Side-chain replacements in a minibinder against a bacterial DUF559 domain-containing protein

Target sequence: MNNLHLKSYSIGQIARQVSRELRNNPTDAEKLLWKALRNRQFLNLKFFRQHPVFYQYNSKNSFFIADFYCHEIKMVIELDGNIHQNQKDYDHIRTEILEFKNIFVVRFSNKMITKDLDHSLNQLQLLITPRKHDLKNIT

Starting binder sequence: MSKEEEDEKIKRERRDLIKEVIEILARNEEGYEEAQKLIEQAKKAKTLDELDELADAVERFREEAESQ

Here is the predicted structure of the unmutated complex.
Amino acid sequence: MNNLHLKSYSIGQIARQVSRELRNNPTDAEKLLWKALRNRQFLNLKFFRQHPVFYQYNSKNSFFIADFYCHEIKMVIELDGNIHQNQKDYDHIRTEILEFKNIFVVRFSNKMITKDLDHSLNQLQLLITPRKHDLKNIT
Amino acid sequence: MSKEEEDEKIKRERRDLIKEVIEILARNEEGYEEAQKLIEQAKKAKTLDELDELADAVERFREEAESQ
Repeated sequence: MNNLHLKSYSIGQIARQVSRELRNNPTDAEKLLWKALRNRQFLNLKFFRQHPVFYQYNSKNSFFIADFYCHEIKMVIELDGNIHQNQKDYDHIRTEILEFKNIFVVRFSNKMITKDLDHSLNQLQLLITPRKHDLKNIT
Repeated sequence: MSKEEEDEKIKRERRDLIKEVIEILARNEEGYEEAQKLIEQAKKAKTLDELDELADAVERFREEAESQ
């Protein structure tokens, strides 16, 4: 019997280590948004930051690290900056992976967070409120 | 660009590169030592020029890993 889970376990350990490093070294925009989201203070929802999302692609284990994630509504929040074209292609692949798992992706620029956090939170509330109502209701 | 805006861009680009390297490694399950090297270089990078050079190195890593 062949056993390959040692290799997959090593990749999982790397994911946890990197996620911890990213949580310990946030950008200013990440700090500001987290201060508004933490402790269920936004719409009584539990958000995680730098959260690994594991999936299989072409029969191989893989993962992606989301900036913020709320499982209750399957929502990822990404804080985008200016990036090279290759990194834009990476962001599109990331979005496709998340959408494959039926995870809704919301994107903000760093300036939207640092200069106008209240507007960004209002946009989030407009997207989230219908989903919370659907989760409360019996069809 | 202000100093504050440049510093924030550096932090974001560093994080984006680290996340890209990790996903390349996870998708291909090869190049563990090179991935660790690139991640450490990203953590130490202090300028946008350094990050641009590192982005080129990450692209070469992706091409090599995906050619397997």

All structures and outcomes here are computed by structure prediction rather than measured.

Candidate 1. The predicted effect of glutamate 8 to histidine with tyrosine 32 to tryptophan is strongly negative. In the binder's first helix, Glu8 packs against target Thr27 and Asp28 and hydrogen-bonds to the Asp28 backbone, while second-helix Tyr32 only grazes the target. The variant has no reliable placement, and either replacement could be responsible.

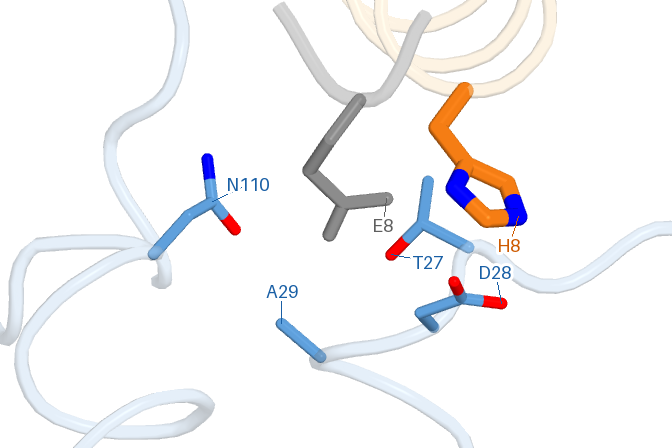
Glutamate 8 to histidine by target Thr27 and Asp28, with the old side chain gray, the new one orange and target residues blue. Dashes in these pictures mark polar contacts in a single prediction; the text counts only contacts that most of the models share.

Candidate 2. Glutamate 8 to threonine in the binder is expected to lower affinity. The shorter side chain keeps no steady target contact. Although Glu8 lies near the like-charged target Asp28, its reach and backbone hydrogen bond appear to outweigh the repulsion.

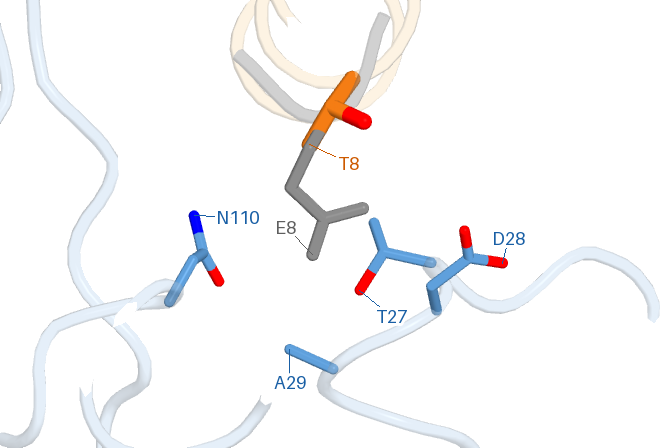
Glutamate 8 to threonine near target Thr27, Asp28 and Ala29.

Candidate 3. Lysine 9 to glutamate with arginine 15 to methionine, both in the first helix. Predicted outcome: gain of affinity. Position 9 still packs against target Asn82. Met15 gives up arginine's salt bridge to target Glu30 and its backbone hydrogen bonds, but keeps packing on Leu22 and Glu30 and adds Gln50. A flexible nonpolar chain may suit this spot, though neither replacement is tested alone. This becomes the baseline.

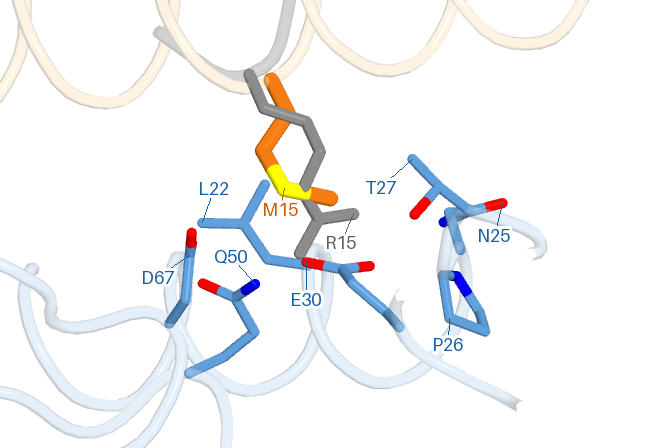
Arginine 15 to methionine among target Leu22, Asn25, Glu30 and Gln50.

Candidate 4. For the variant with arginine 12 to tyrosine and glutamate 23 to isoleucine, predicted affinity declines sharply. In the baseline, these first-helix residues both make polar contacts: Arg12 pairs with target Asp67 and bonds to the Leu79 backbone, and Glu23 bonds to the Ile65 backbone. Removing both charged groups plausibly explains why no convincing complex forms.

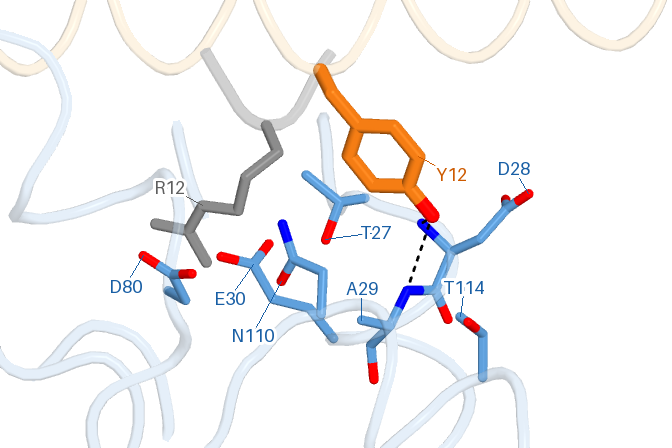
Arginine 12 to tyrosine near target Glu30, Asp80 and Asn110.

Candidate 5. The computed effect of glutamate 5 to tyrosine with glutamate 13 to threonine is neutral. Tyr5 loses a faint contact with target Lys111, and position 13 shifts from brushing Ile83 and His84 to brushing Gln85. Both first-helix sites seem peripheral. The baseline stays.

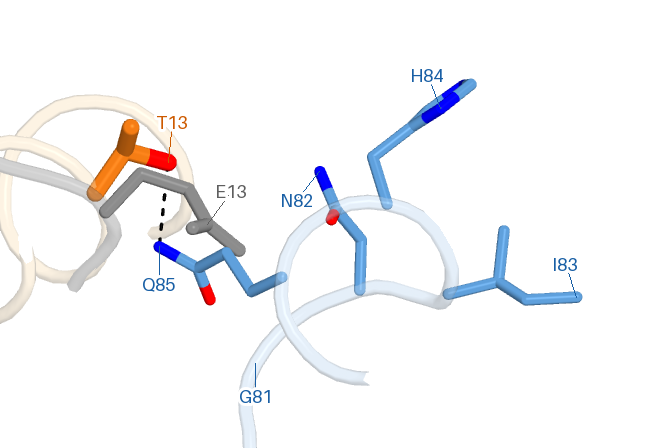
Glutamate 13 to threonine beside target Ile83, His84 and Gln85.

Candidate 6. Glutamate 8 to histidine with alanine 26 to asparagine is expected to lower affinity greatly. Binder Glu8 had bonded to the backbone of target Asp28 and Ala29, and Ala26, late in the first helix, had nestled against target Ile11, Ser62 and Phe63. No dependable binding geometry remains. Asparagine may crowd that site, but His8 also appears in candidate 1 and could suffice.

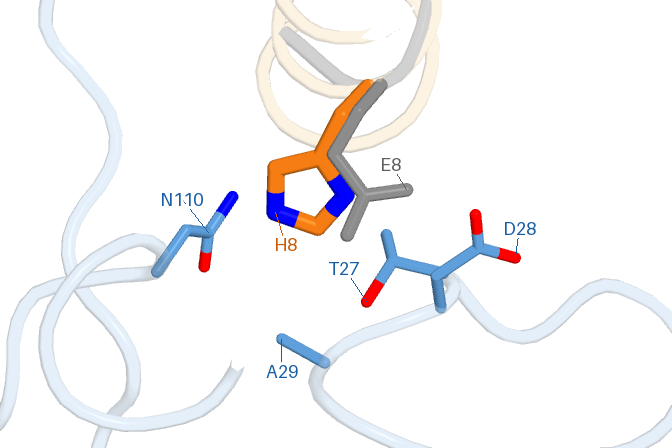
Glutamate 8 to histidine, laid onto the earlier design's pose, near target Thr27, Asp28 and Ala29.

Candidate 7. Glutamate 20 to glutamine with leucine 25 to isoleucine. Predicted outcome: essentially no change in affinity. Along the first helix, Ile25 preserves the hydrophobic contact with target Leu6, while Gln20 leaves Tyr90 and just reaches Gln87. Binder Glu23 gains a salt bridge to target Arg94, without net benefit. Neither replacement is kept.

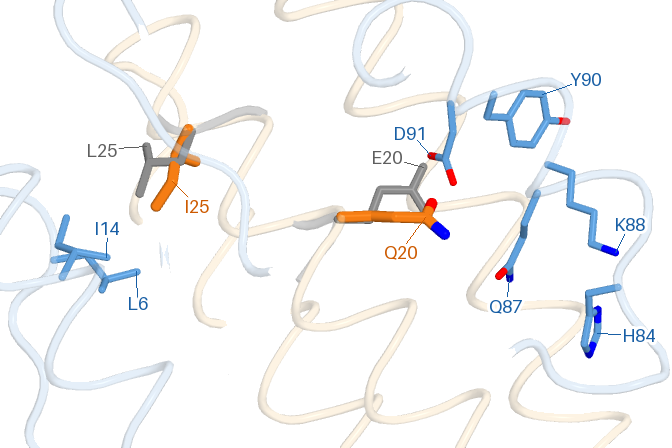
Leucine 25 to isoleucine and glutamate 20 to glutamine, with target Leu6, Gln87 and Tyr90.

Candidate 8. For the glutamate 59 to arginine variant, predicted affinity improves. This third-helix position has no stable target contact before or after. Binder Glu29 newly packs on target Ile11, but the contacts do not really explain the gain. Arg59 joins the baseline.

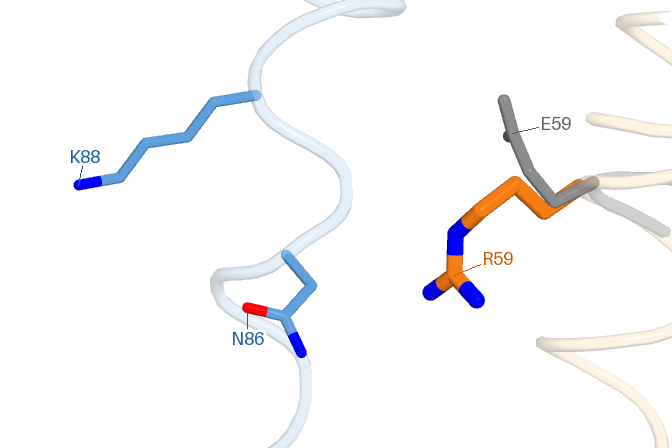
Glutamate 59 to arginine, with target Asn86 and Lys88.

Candidate 9. The modelled effect of glutamate 8 to phenylalanine with arginine 12 to glutamate is strongly negative. The variant cannot be docked with confidence. Phenylalanine cannot accept Glu8's hydrogen bonds from the target backbone, and Glu12 puts a negative charge where arginine paired with target Asp67. Either change could be costly.

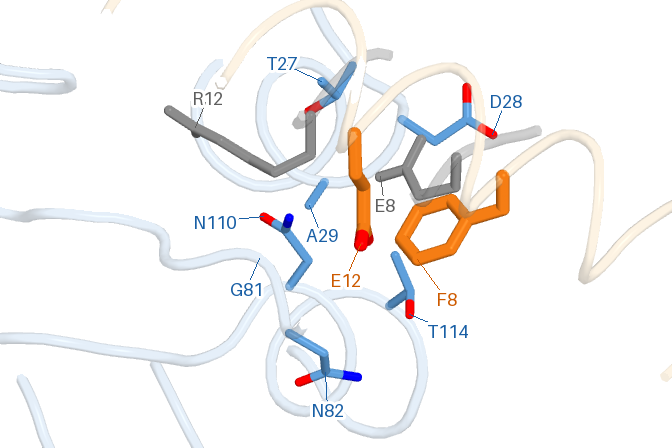
Arginine 12 to glutamate and glutamate 8 to phenylalanine near target Thr27, Asp28, Gly81 and Asn110.

Candidate 10. Glutamate 13 to leucine with methionine 15 to asparagine is expected to lower affinity. Leu13 loses a marginal touch on target His84. Asn15 still meets target Leu22 and adds a hydrogen bond to the Asn25 backbone, but binder Lys19 loses its bond to the target Ile65 backbone. Since position 13 tolerated threonine, the shorter, polar Asn15 is the likelier cause.

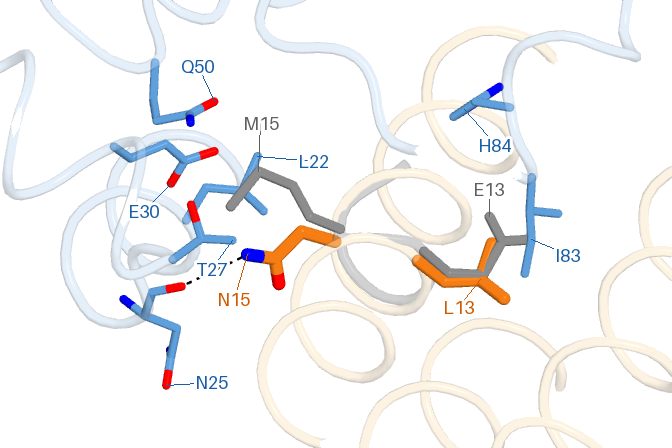
Methionine 15 to asparagine and glutamate 13 to leucine, with target Leu22, Asn25 and His84.

Candidate 11. Isoleucine 22 to alanine. Predicted outcome: about the same affinity. This first-helix residue faces a hydrophobic patch, where alanine retains target Val18 and Phe63 but loses Leu6 and Ile14. New contacts, binder Ile18 with target Leu22 and binder Lys11 with target Asp28, may compensate. The baseline keeps Ile22.

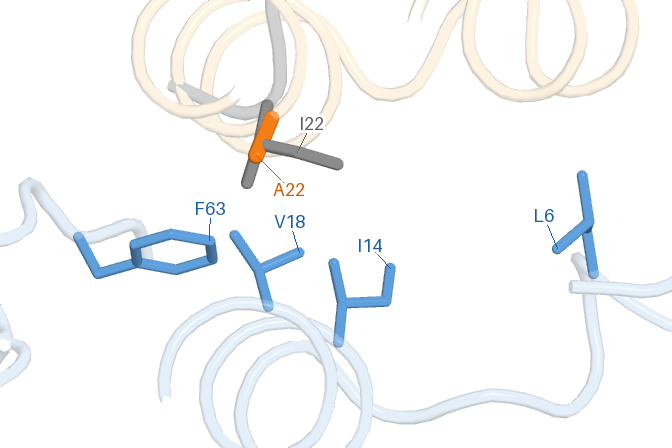
Isoleucine 22 to alanine facing target Leu6, Ile14, Val18 and Phe63.

Candidate 12. For the variant with alanine 35 to valine and arginine 62 to leucine, computed affinity declines steeply. Second-helix position 35 only skims target Leu6 either way, and third-helix position 62 has no lasting contact. Binder Glu9 loses target Asn82, and binder Glu23 trades the Ile65 backbone for Tyr55. The damage looks indirect, perhaps through altered helix packing.

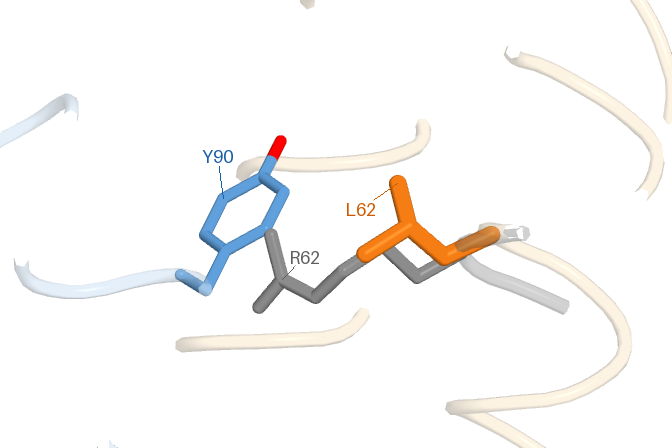
Arginine 62 to leucine, with target Tyr90.

Candidate 13. The predicted effect of isoleucine 24 to threonine with isoleucine 39 to phenylalanine is positive. First-helix position 24 stays out of regular contact. On the second helix, Ile39 scarcely reached target Leu6, whereas Phe39 packs against Leu4, Leu6 and Val18. The larger ring covering this hydrophobic surface is a plausible explanation, although it is not tested alone. Both replacements enter the baseline.

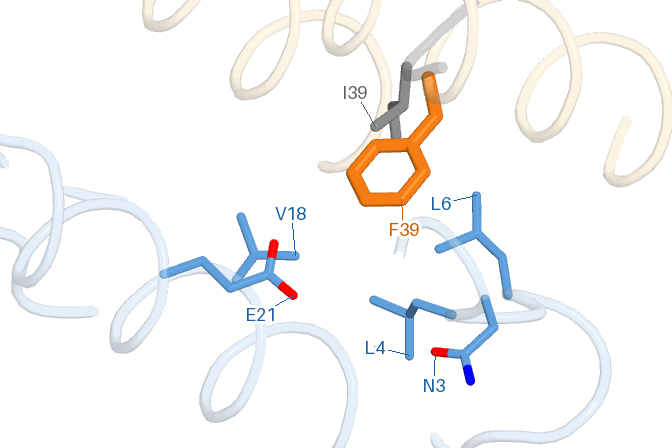
Isoleucine 39 to phenylalanine beside target Leu4, Leu6 and Val18.

Candidate 14. Alanine 35 to asparagine with glutamate 40 to glutamine is expected to lower affinity. These second-helix residues make only glancing contacts, Asn35 with target Leu6 and Gln40 with Leu4. Other contacts are both gained and lost, leaving the cause unclear. As with valine, a larger residue at 35 may fit poorly.

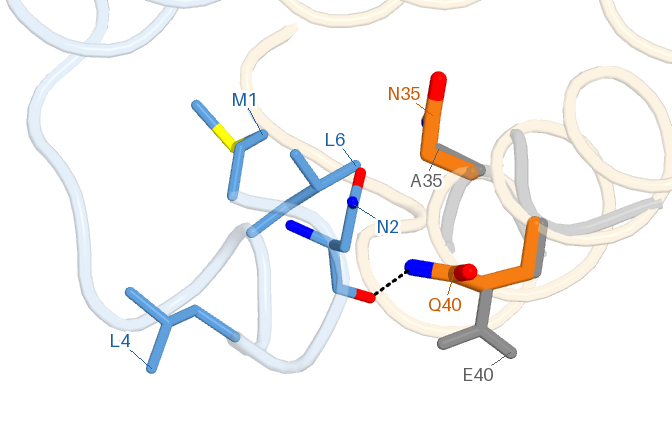
Glutamate 40 to glutamine and alanine 35 to asparagine near target Leu4 and Leu6.

Candidate 15. Glutamate 13 to glutamine with glutamate 66 to arginine. Predicted outcome: no appreciable change in affinity. Gln13 slips off target Ile83. In the third helix, Arg66 exchanges a like-charge encounter with target Asp91 for a salt bridge to Asp89. However, binder Arg27 loses its links to target Tyr55 and Asp91, possibly cancelling any benefit. The baseline stands.

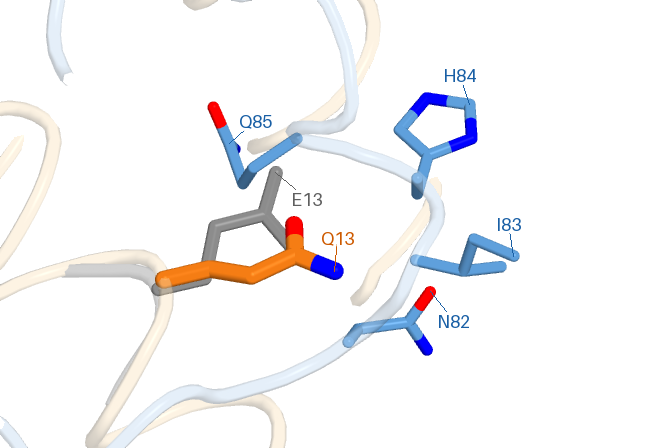
Glutamate 13 to glutamine beside target Asn82, Ile83 and His84.

Candidate 16. For the arginine 27 to tryptophan variant, predicted affinity declines. Near the end of the first helix, Arg27 hydrogen-bonds to target Tyr55, pairs with Asp91 and packs on Tyr57 and Ile93. Tryptophan retains only Ile93, suggesting that bulk cannot substitute for a long, positively charged hydrogen-bond donor.

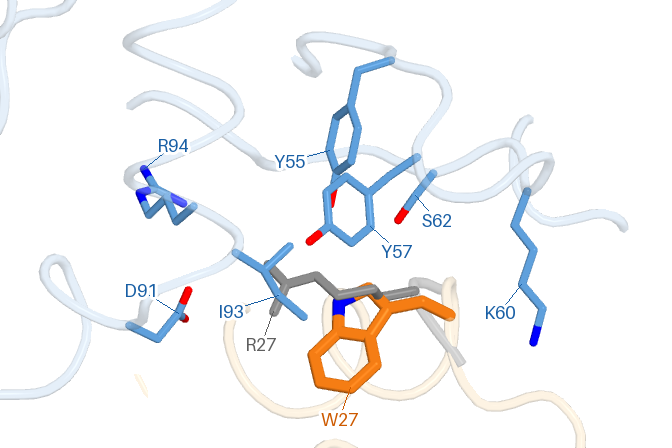
Arginine 27 to tryptophan among target Tyr55, Tyr57, Asp91 and Ile93.

Candidate 17. The computed effect of lysine 19 to threonine with arginine 27 to aspartate is strongly negative. Mid-way along the first helix, Lys19 had paired with target Asp67 and bonded to Gln50 and the Ile65 backbone. Threonine is probably too short for this, and Asp27 would put a negative charge near target Asp91. The variant finds no trustworthy position on the target.

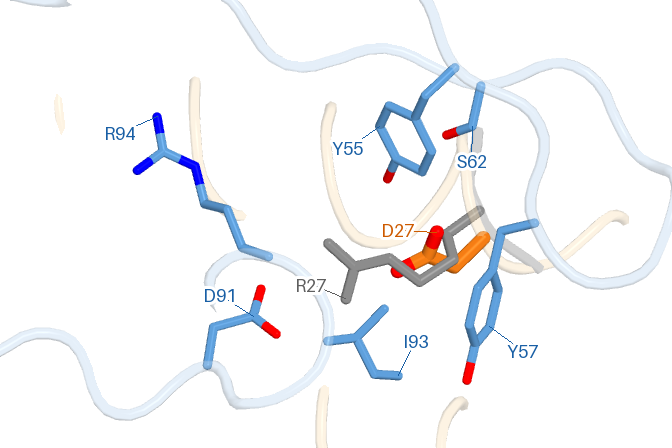
Arginine 27 to aspartate, laid onto the earlier design's pose, near target Tyr55, Tyr57 and Asp91.

The best design is candidate 13, which carries Glu9, Met15, Thr24, Phe39 and Arg59. It has a confidently modelled interface and is predicted to bind far better than the start.

Final binder sequence: MSKEEEDEEIKRERMDLIKEVIETLARNEEGYEEAQKLFEQAKKAKTLDELDELADAVRRFREEAESQ

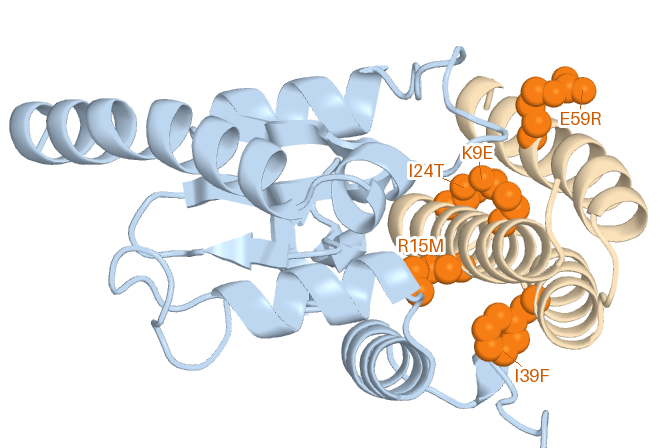
The final complex, with the target pale blue, the binder pale orange and side chains that differ from the start as orange spheres.

The predictions favor a binder whose first helix supplies long polar side chains: Glu8 for the target backbone at Asp28 and Ala29, Arg12 and Lys19 for target Asp67, Glu23 for the Ile65 backbone and Arg94, and Arg27 for Tyr55 and Asp91. Of these, only positions 8 and 27 are tested singly.

They also favor nonpolar packing: binder Met15 on target Leu22, a small residue at 26 against Ile11 and Phe63, and an aromatic ring at 39 over Leu4, Leu6 and Val18. Binder position 22 accepts isoleucine or alanine, and 25 leucine or isoleucine, while 5, 13, 20 and 66 appear tolerant. Arg59 is favored for reasons the contacts leave open.

The predictions argue against short or aromatic residues at binder position 8, and against removing or reversing the positive charges at 12, 19 and 27. On evidence from paired replacements, they also disfavor asparagine at 15, enlarging Ala35 and putting leucine at 62.